# Designing a minibinder against a YCII-related protein

The surface our binder covers is mostly helical, with asparagines and charged side chains set around small hydrophobic ones such as valine. It belongs to a YCII-related domain-containing protein from Bacillales, and the binder is a helical miniprotein of 94 residues.

Target: METREFLYQIKPIRSDFMENQSQEEKNALEAHFFYLQNLLQEDKLVLAGPCLDASFGVVILQNVDNEEANRIMVNDPAIVNEIMTGELFPFRISLLKK

Starting binder: SGEELRRRYDEVFERIRRAESEEELRELRREARELLRRLRSEAVERALREAGGDEELAAERVVELAAEYGLPKEQYRGLARRARERIRAARAAQ

Predicted structure:
């Protein structure tokens, strides 16, 4: 199966997410970070990070096909625990600093 | 049942693999998320029924069920916490 890059964008459900996180939200973010670290170890993550104004975060995947990319986003603890929503896009890394 | 929900969940990803349009993908993703929600809920509800009000037993049982249902292990601690919280909430309501 042919692999490629994907981007998924995640957004907080609440506009004051960074200021007033519940313990449940903090726990979900911890699980989310661990999840991304595992993807990095599996060579499936290129980069991930939030916008500093908390408007959205970005996850760029590699070495996955369409089915796996969708499975990865659907199982992300931030999305599973409903503290964020996500959108997934086929992506091409045209330029990347070595 | 959890096994049936897992089978349906895996079938959605087979359909995602063959999908030909963004509209179809969007609908299939929605279906996958709903089935996953139901699968996680089934694990918690079954653990609560079997634990008889015992927080630690419920937490242990939901992790066992999550593993049987093939859920990623990154979700286990959250499910265990949810099972404990459900029992605590039920006690507070009584």
């Amino acid at each position: 199966m042919e692999t490629r890059e994907f981007l998924y964008q995640i957004k907080p459900i609440r506009s004051d997410f960074m200021e007033n996180q519940s313990q449940e939200e903090k726990n979900a973010l911890e699980a989310h970070f661990f999840y991304l670290q595992n993807l990095l170890q599996e060579d499936k993550l290129v980069l991930a990070g939030p916008c500093l104004d908390a408007s959205f975060g970005v996850v760029i995947l590699q070495n996955v096909d369409n089915e796996e990319a969708n499975r990865i986003m659907v199982n992300d603890p931030a999305i599973v625990n409903e503290i964020m929503t996500g959108e997934l896009f086929p992506f091409r890394i045209s330029l990347l600093k070595k | 049942s959890g096994e049936e929900l897992r089978r349906r969940y895996d079938e959605v990803f087979e359909r995602i693999r063959r999908a030909e349009s963004e509209e179809e993908l969007r609908e299939l993703r929605r279906e996958a998320r709903e089935l996953l929600r139901r699968l996680r809920s089934e694990a918690v509800e079954r653990a609560l029924r079997e634990a008889g009000g015992d927080e630690e037993l419920a937490a242990e049982r939901v992790v066992e069920l999550a593993a049987e249902y093939g859920l990623p292990k990154e979700q286990y601690r959250g499910l265990a916490r949810r099972a404990r919280e459900r029992i605590r909430a039920a006690r507070a309501a009584q």

All structures here are computed, and each outcome is inferred from a predicted interface rather than measured. Every step makes substitutions in the incumbent, the best binder so far, and is compared with it.

## 1. Leu36 and Pro72

What happens if we change leucine 36 to lysine and proline 72 to alanine? Predicted affinity falls sharply. Leu36, in the binder's second helix, rests against target Val74 and Asn75, and the loop residue Pro72 also meets Asn75. The variant cannot be placed reliably. Either a charge beside valine or a looser loop could be responsible.

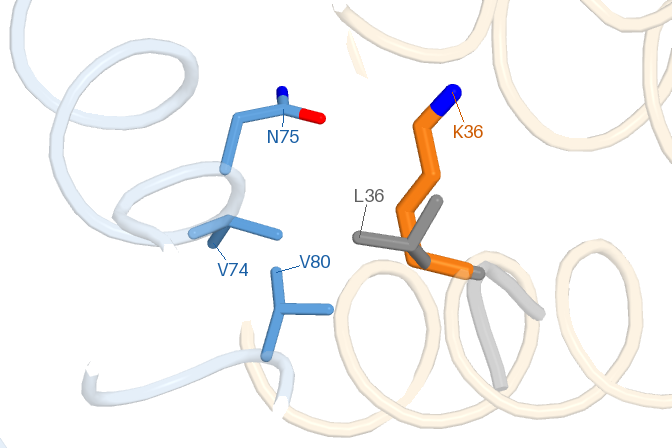
Leucine 36 to lysine, overlaid on the earlier pose, with the old side chain gray, the new one orange and target Val74, Asn75 and Val80 blue. Dashes in these pictures mark polar contacts in a single prediction; some don't hold up in repeat predictions, and the text doesn't count them.

## 2. Phe13 and Gln75

How about phenylalanine 13 to aspartate with glutamine 75 to histidine? The calculation strongly disfavors the pair and leaves the binder's position uncertain. Phe13, in the first helix, lies across target Glu67, Asn70, Arg71 and Val74. Gln75, in the fourth, hydrogen-bonds to target Asn75 and touches Val80. Aspartate offers little of a ring's hydrophobic surface, but this step cannot separate the substitutions.

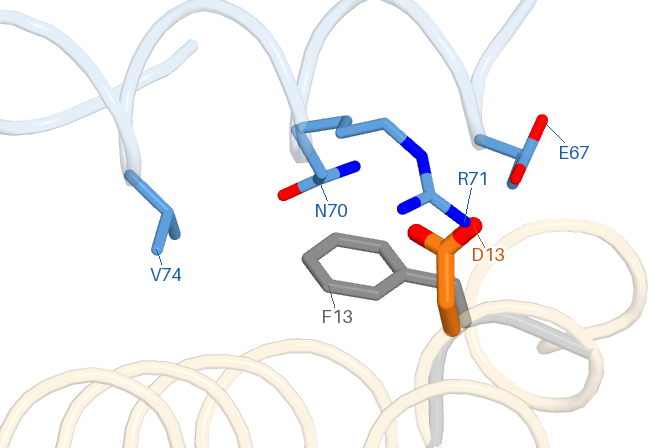
Phenylalanine 13 to aspartate, overlaid on the earlier pose beside target Glu67, Asn70, Arg71 and Val74.

## 3. Glu22

Does changing glutamate 22 to aspartate matter? Computed binding drops steeply, and no dependable arrangement emerges. This second-helix residue has no consistent target partner, so contacts do not explain the result. The starting prediction may be easily upset, a reason to read its other collapses cautiously.

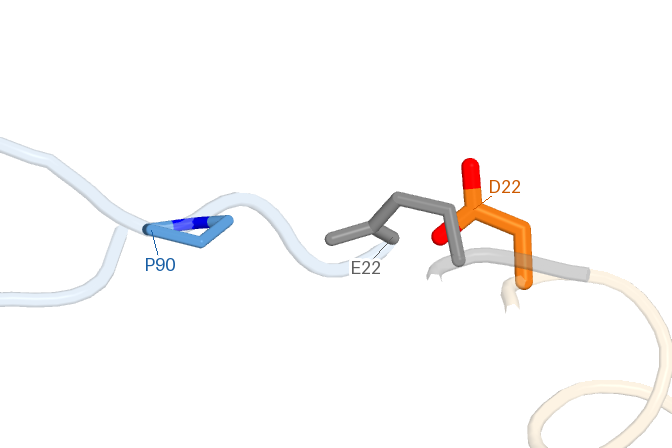
Glutamate 22 to aspartate, shown with target Pro90.

## 4. Tyr9 and Phe13

What follows from tyrosine 9 to tryptophan and phenylalanine 13 to leucine? Together they are predicted to destabilize the complex greatly, leaving its geometry unresolved. Tryptophan lacks the hydroxyl of Tyr9, which hydrogen-bonds to target Asn75, while leucine is smaller than the ring at 13. Either could matter.

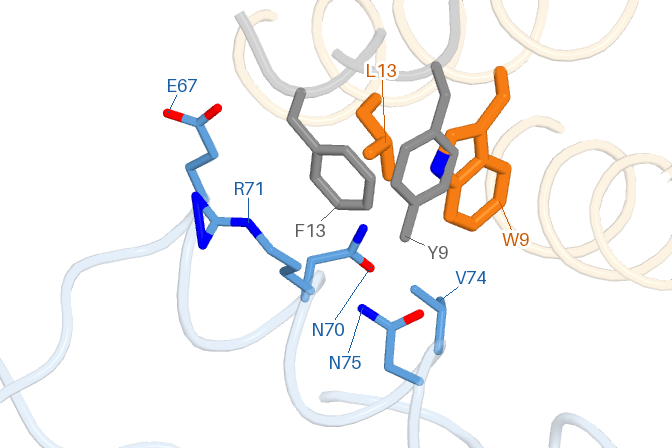
Phenylalanine 13 to leucine and tyrosine 9 to tryptophan, near target Asn70, Arg71, Val74 and Asn75.

## 5. Leu36

And leucine 36 to alanine, alone? It underperforms badly in silico, with no trustworthy placement. A methyl group probably cannot reach target Val74 and Asn75 as leucine does, which suggests that hydrophobic bulk counts here.

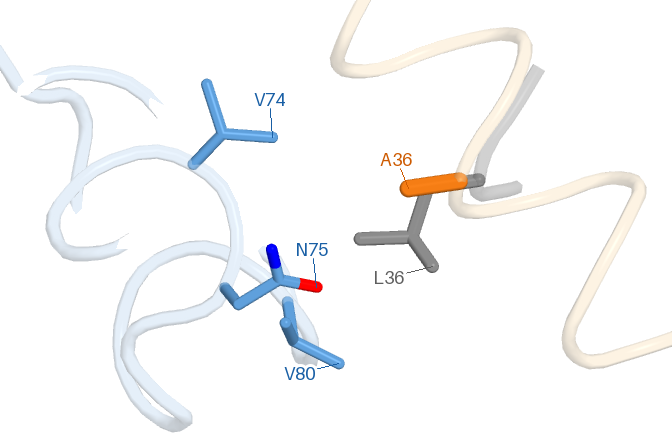
Leucine 36 to alanine, facing target Val74, Asn75 and Val80.

## 6. Glu22 and Glu74

What do glutamate 22 to lysine and glutamate 74 to glycine do? Predicted affinity plunges, and the docking becomes uncertain. The binder's Glu74, in the fourth helix, leans on target Phe34 and Tyr35 and hydrogen-bonds to Asn38. Glycine removes that side chain and may loosen the helix, though the charge reversal at 22 could also contribute.

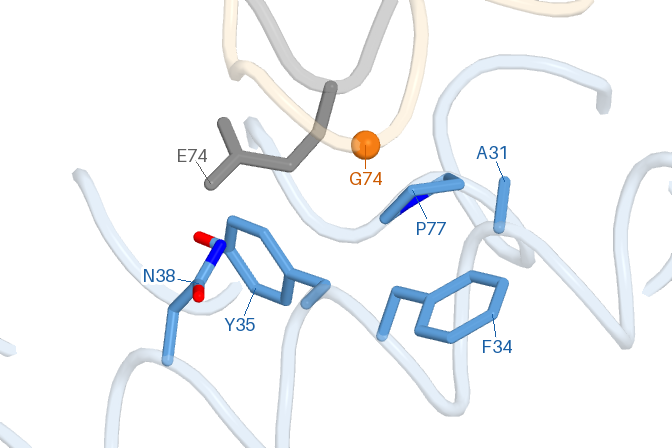
Glutamate 74 to glycine, near target Phe34, Tyr35 and Asn38.

## 7. Arg29

How does arginine 29 to leucine fare? The calculation disfavors it heavily and finds no convincing complex. From the second helix, Arg29 both lies against target Asn70 and hydrogen-bonds to it. Leucine's side chain cannot make that bond, a plausible cause.

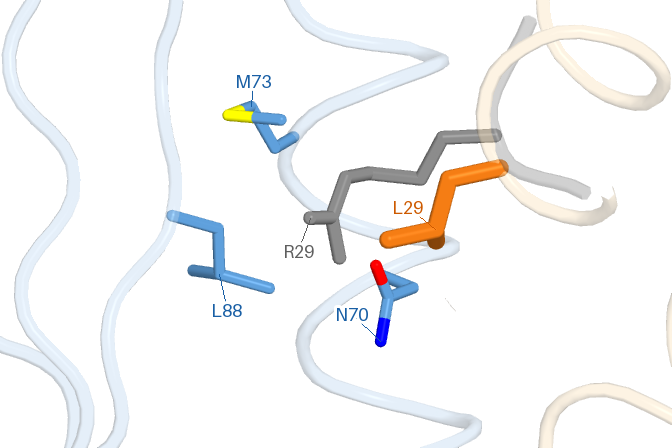
Leucine replacing arginine 29, overlaid on the earlier pose near target Asn70, Met73 and Leu88.

## 8. Glu74

What if we change glutamate 74 to arginine? Computed binding goes far down, with no settled orientation. Glutamate accepts hydrogen bonds, whereas the longer, positive arginine donates them and may fit poorly beside target Tyr35 and Asn38.

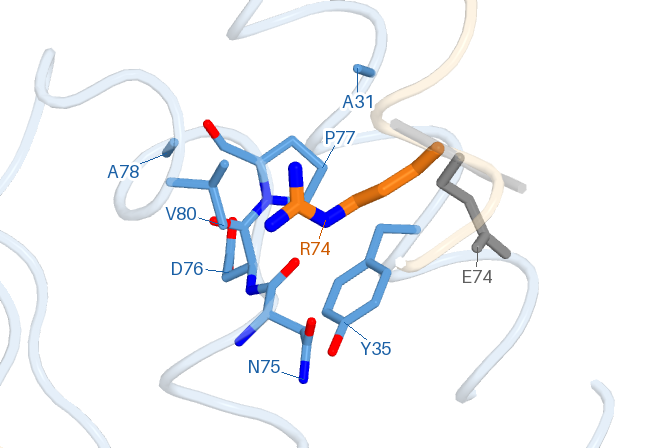
Glutamate 74 to arginine, overlaid on the earlier pose near target Ala31, Tyr35 and Pro77.

## 9. Arg77

Does arginine 77 to lysine make a difference? Predicted affinity rises, and this variant becomes the incumbent. Neither side chain at this fourth-helix position holds a lasting target contact. Elsewhere, binder Arg26 gains a salt bridge to target Glu87, but the contacts offer no direct explanation.

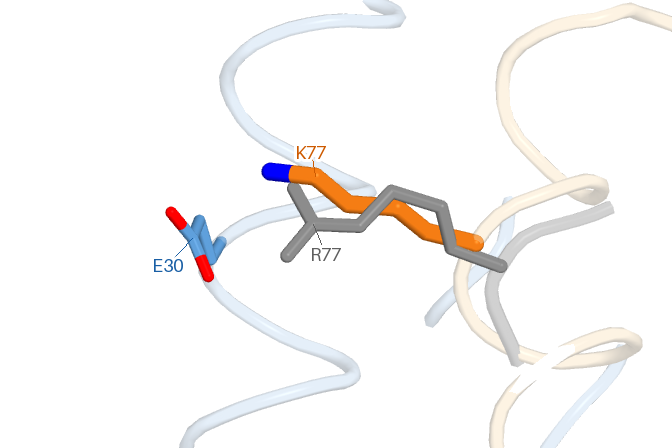
Arginine 77 to lysine, shown with target Glu30.

## 10. Arg26 and Arg37

What about arginine 26 to glutamine with arginine 37 to histidine? Computed binding is essentially unchanged, so the incumbent stays. These second-helix substitutions give up the bridge to target Glu87 and a marginal contact with Glu82. Neither seems essential, perhaps because exposed charges are already well served by water.

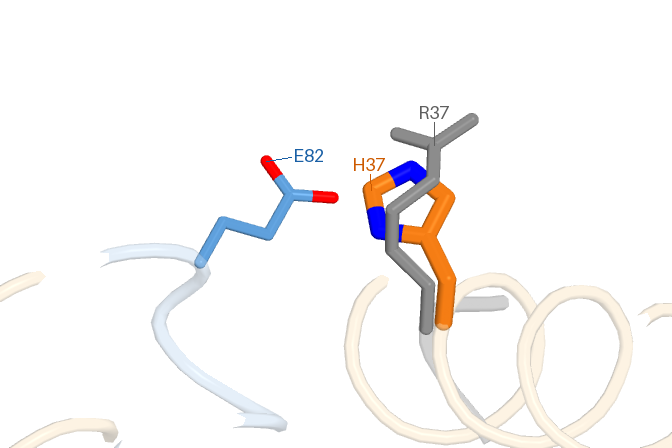
Arginine 37 to histidine, near target Glu82.

## 11. Phe13

Can we change phenylalanine 13 to methionine? Doing so is predicted to destabilize the complex severely, and the binder has no clear seat. Methionine is hydrophobic but flexible. Since aspartate and leucine also appear in much poorer variants, the patch from target Glu67 to Val74 probably prefers a broad, flat ring.

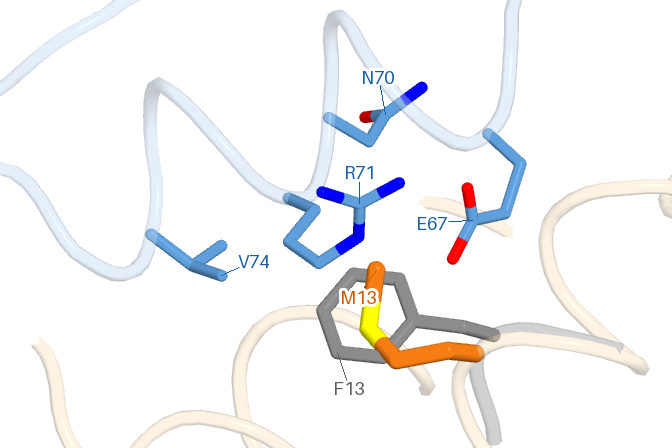
Phenylalanine 13 to methionine, against target Glu67, Asn70, Arg71 and Val74.

## 12. Tyr9 and Glu74

Where do tyrosine 9 to leucine and glutamate 74 to leucine take us? The variant underperforms in silico by a wide margin, and its placement is doubtful. Leucine side chains can keep neither hydrogen bond, to target Asn75 or Asn38, though we cannot say which loss weighs more.

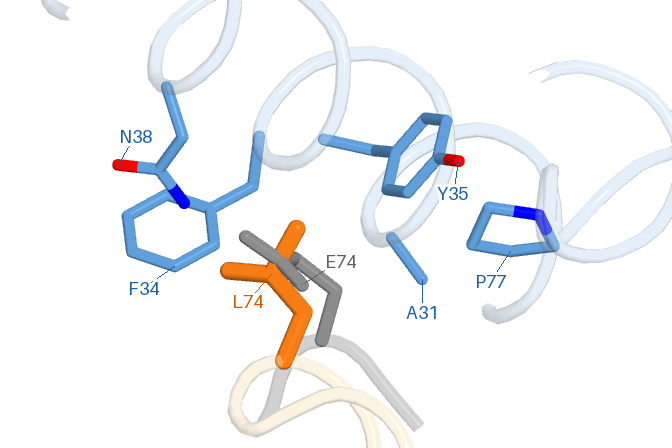
Glutamate 74 to leucine, beside target Phe34, Tyr35 and Asn38.

## 13. Gln75

What does glutamine 75 to histidine do by itself? The calculation strongly favors it, and it joins Lys77 in the incumbent. Histidine keeps the hydrogen bond to the backbone of target Asn75 and the contact with Val80, and trades glutamine's other bond to Asn75 for close packing. A compact polar ring may do both jobs well. Binder Arg26 loses its bridge to target Glu87.

This casts suspicion on Asp13 in step 2, although that variant also lacked Lys77.

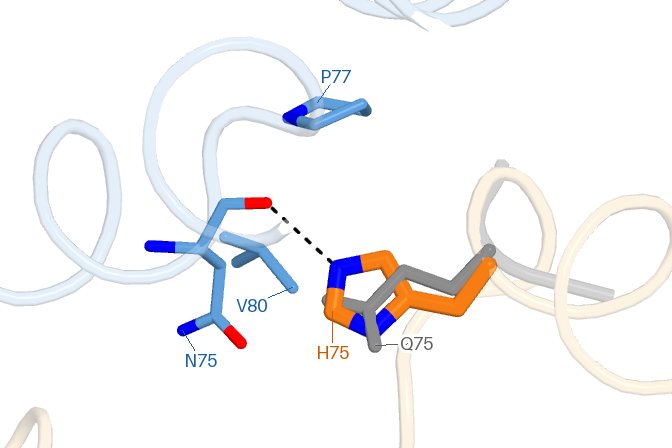
Glutamine 75 to histidine, beside target Asn75, Pro77 and Val80.

## 14. His75

And histidine 75 to tyrosine? Predicted affinity falls, so histidine stays. Tyrosine retains the backbone bond and the Val80 contact but no longer nestles against target Asn75, perhaps because it is too long. Elsewhere, binder Arg40 gains a bond to the backbone of target Val80, and binder Ile16 loses its backbone bond to target Asn66.

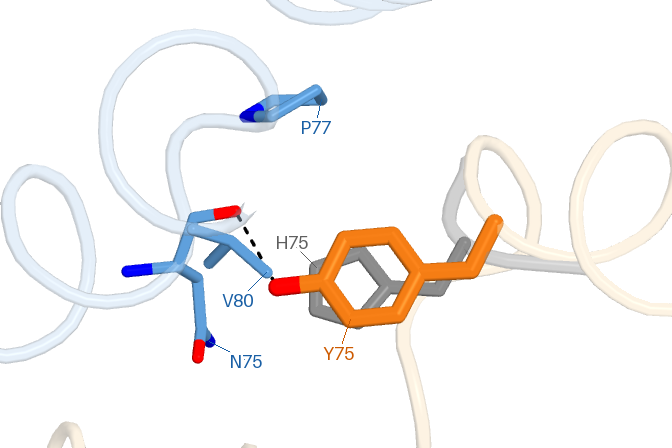
Histidine 75 to tyrosine, beside target Asn75, Pro77 and Val80.

## 15. Arg6 and Arg40

What comes of arginine 6 to tryptophan with arginine 40 to methionine? Computed binding goes down markedly. Trp6, in the first helix, removes a positive charge near target Arg71 but finds no steady partner. Met40, in the second, touches target Val80 as arginine does.

Binder Arg29 and Leu36 gain packing, while Ile16 loses its bond to target Asn66 and Arg17 its salt bridge to target Asp65. These mixed shifts single out neither substitution.

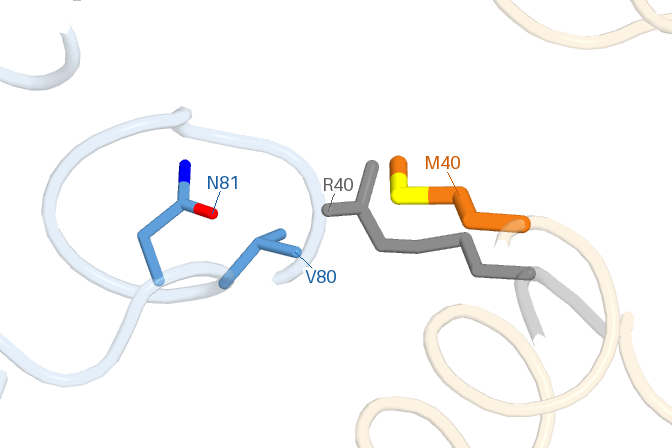
Arginine 40 to methionine, near target Val80 and Asn81.

## 16. Leu25

How does the complex respond to leucine 25 to arginine? Predicted affinity holds about level, and the incumbent remains. Both side chains only graze target Asn66 from the second helix. The same Ile16 and Arg17 bonds disappear, as does His75's packing against target Asn75, so those losses alone are doubtful explanations for steps 14 and 15.

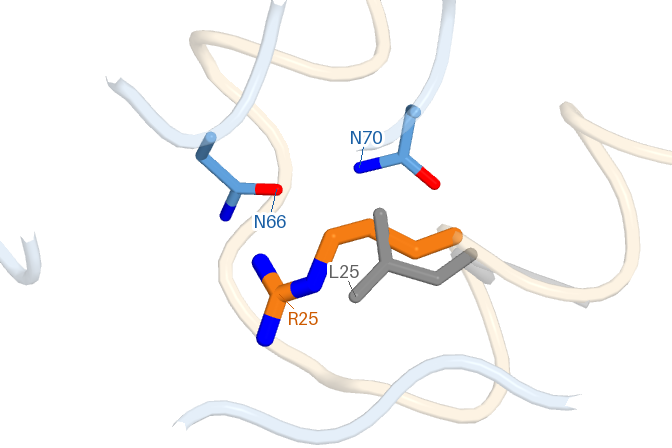
Leucine 25 to arginine, near target Asn66 and Asn70.

## 17. Leu25 and Arg33

What if leucine 25 to arginine comes with arginine 33 to methionine? The pair outperforms the incumbent in silico, and both are kept. Arg33, in the second helix, only brushes target Val74 and Ile79, whereas Met33 settles against Val74, a natural hydrophobic match. Binder Arg25, Arg29 and Glu22 now rest against target Asn66, Asn70 and Pro90 respectively, while the Ile16 and Arg17 bonds are again lost.

Since Arg25 alone changes little, methionine seems to make the difference, though it may need Arg25 alongside it.

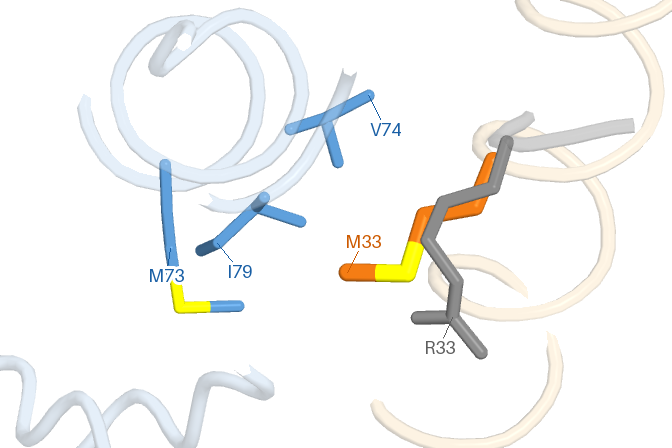
Arginine 33 to methionine, near target Met73, Val74 and Ile79.

## What the target wants

The best design carries Arg25, Met33, His75 and Lys77. Its interface is confidently modelled, and its predicted binding is far better than that of the start.

Final binder: SGEELRRRYDEVFERIRRAESEEERRELRREAMELLRRLRSEAVERALREAGGDEELAAERVVELAAEYGLPKEHYKGLARRARERIRAARAAQ

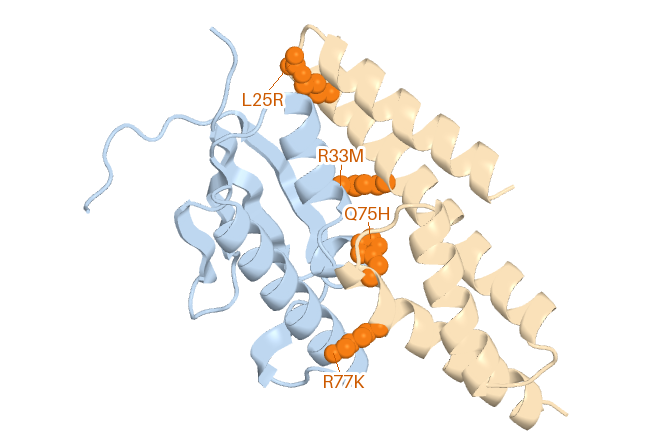
The final complex, with the target pale blue, the binder pale orange and side chains that differ from the start as orange spheres.

The predictions favor hydrophobic cover around target Val74, with the binder supplying an aromatic ring at 13, leucine at 36 and probably methionine at 33. For the target's asparagines they favor polar partners: Arg29 for Asn70, Glu74 for Asn38, and His75 for Asn75, in preference to glutamine or tyrosine. Binder Tyr9 and Pro72 also meet Asn75, and Arg40 meets Val80 and Asn81, but none is tested alone. Lysine is favored at 77 for reasons the contacts leave open.

The calculations argue against giving up the ring at 13, shrinking Leu36, making position 29 hydrophobic or reversing the charge at 74, and, without a clear cause, against aspartate at 22. The contacts with target Glu82 and Glu87 appear dispensable.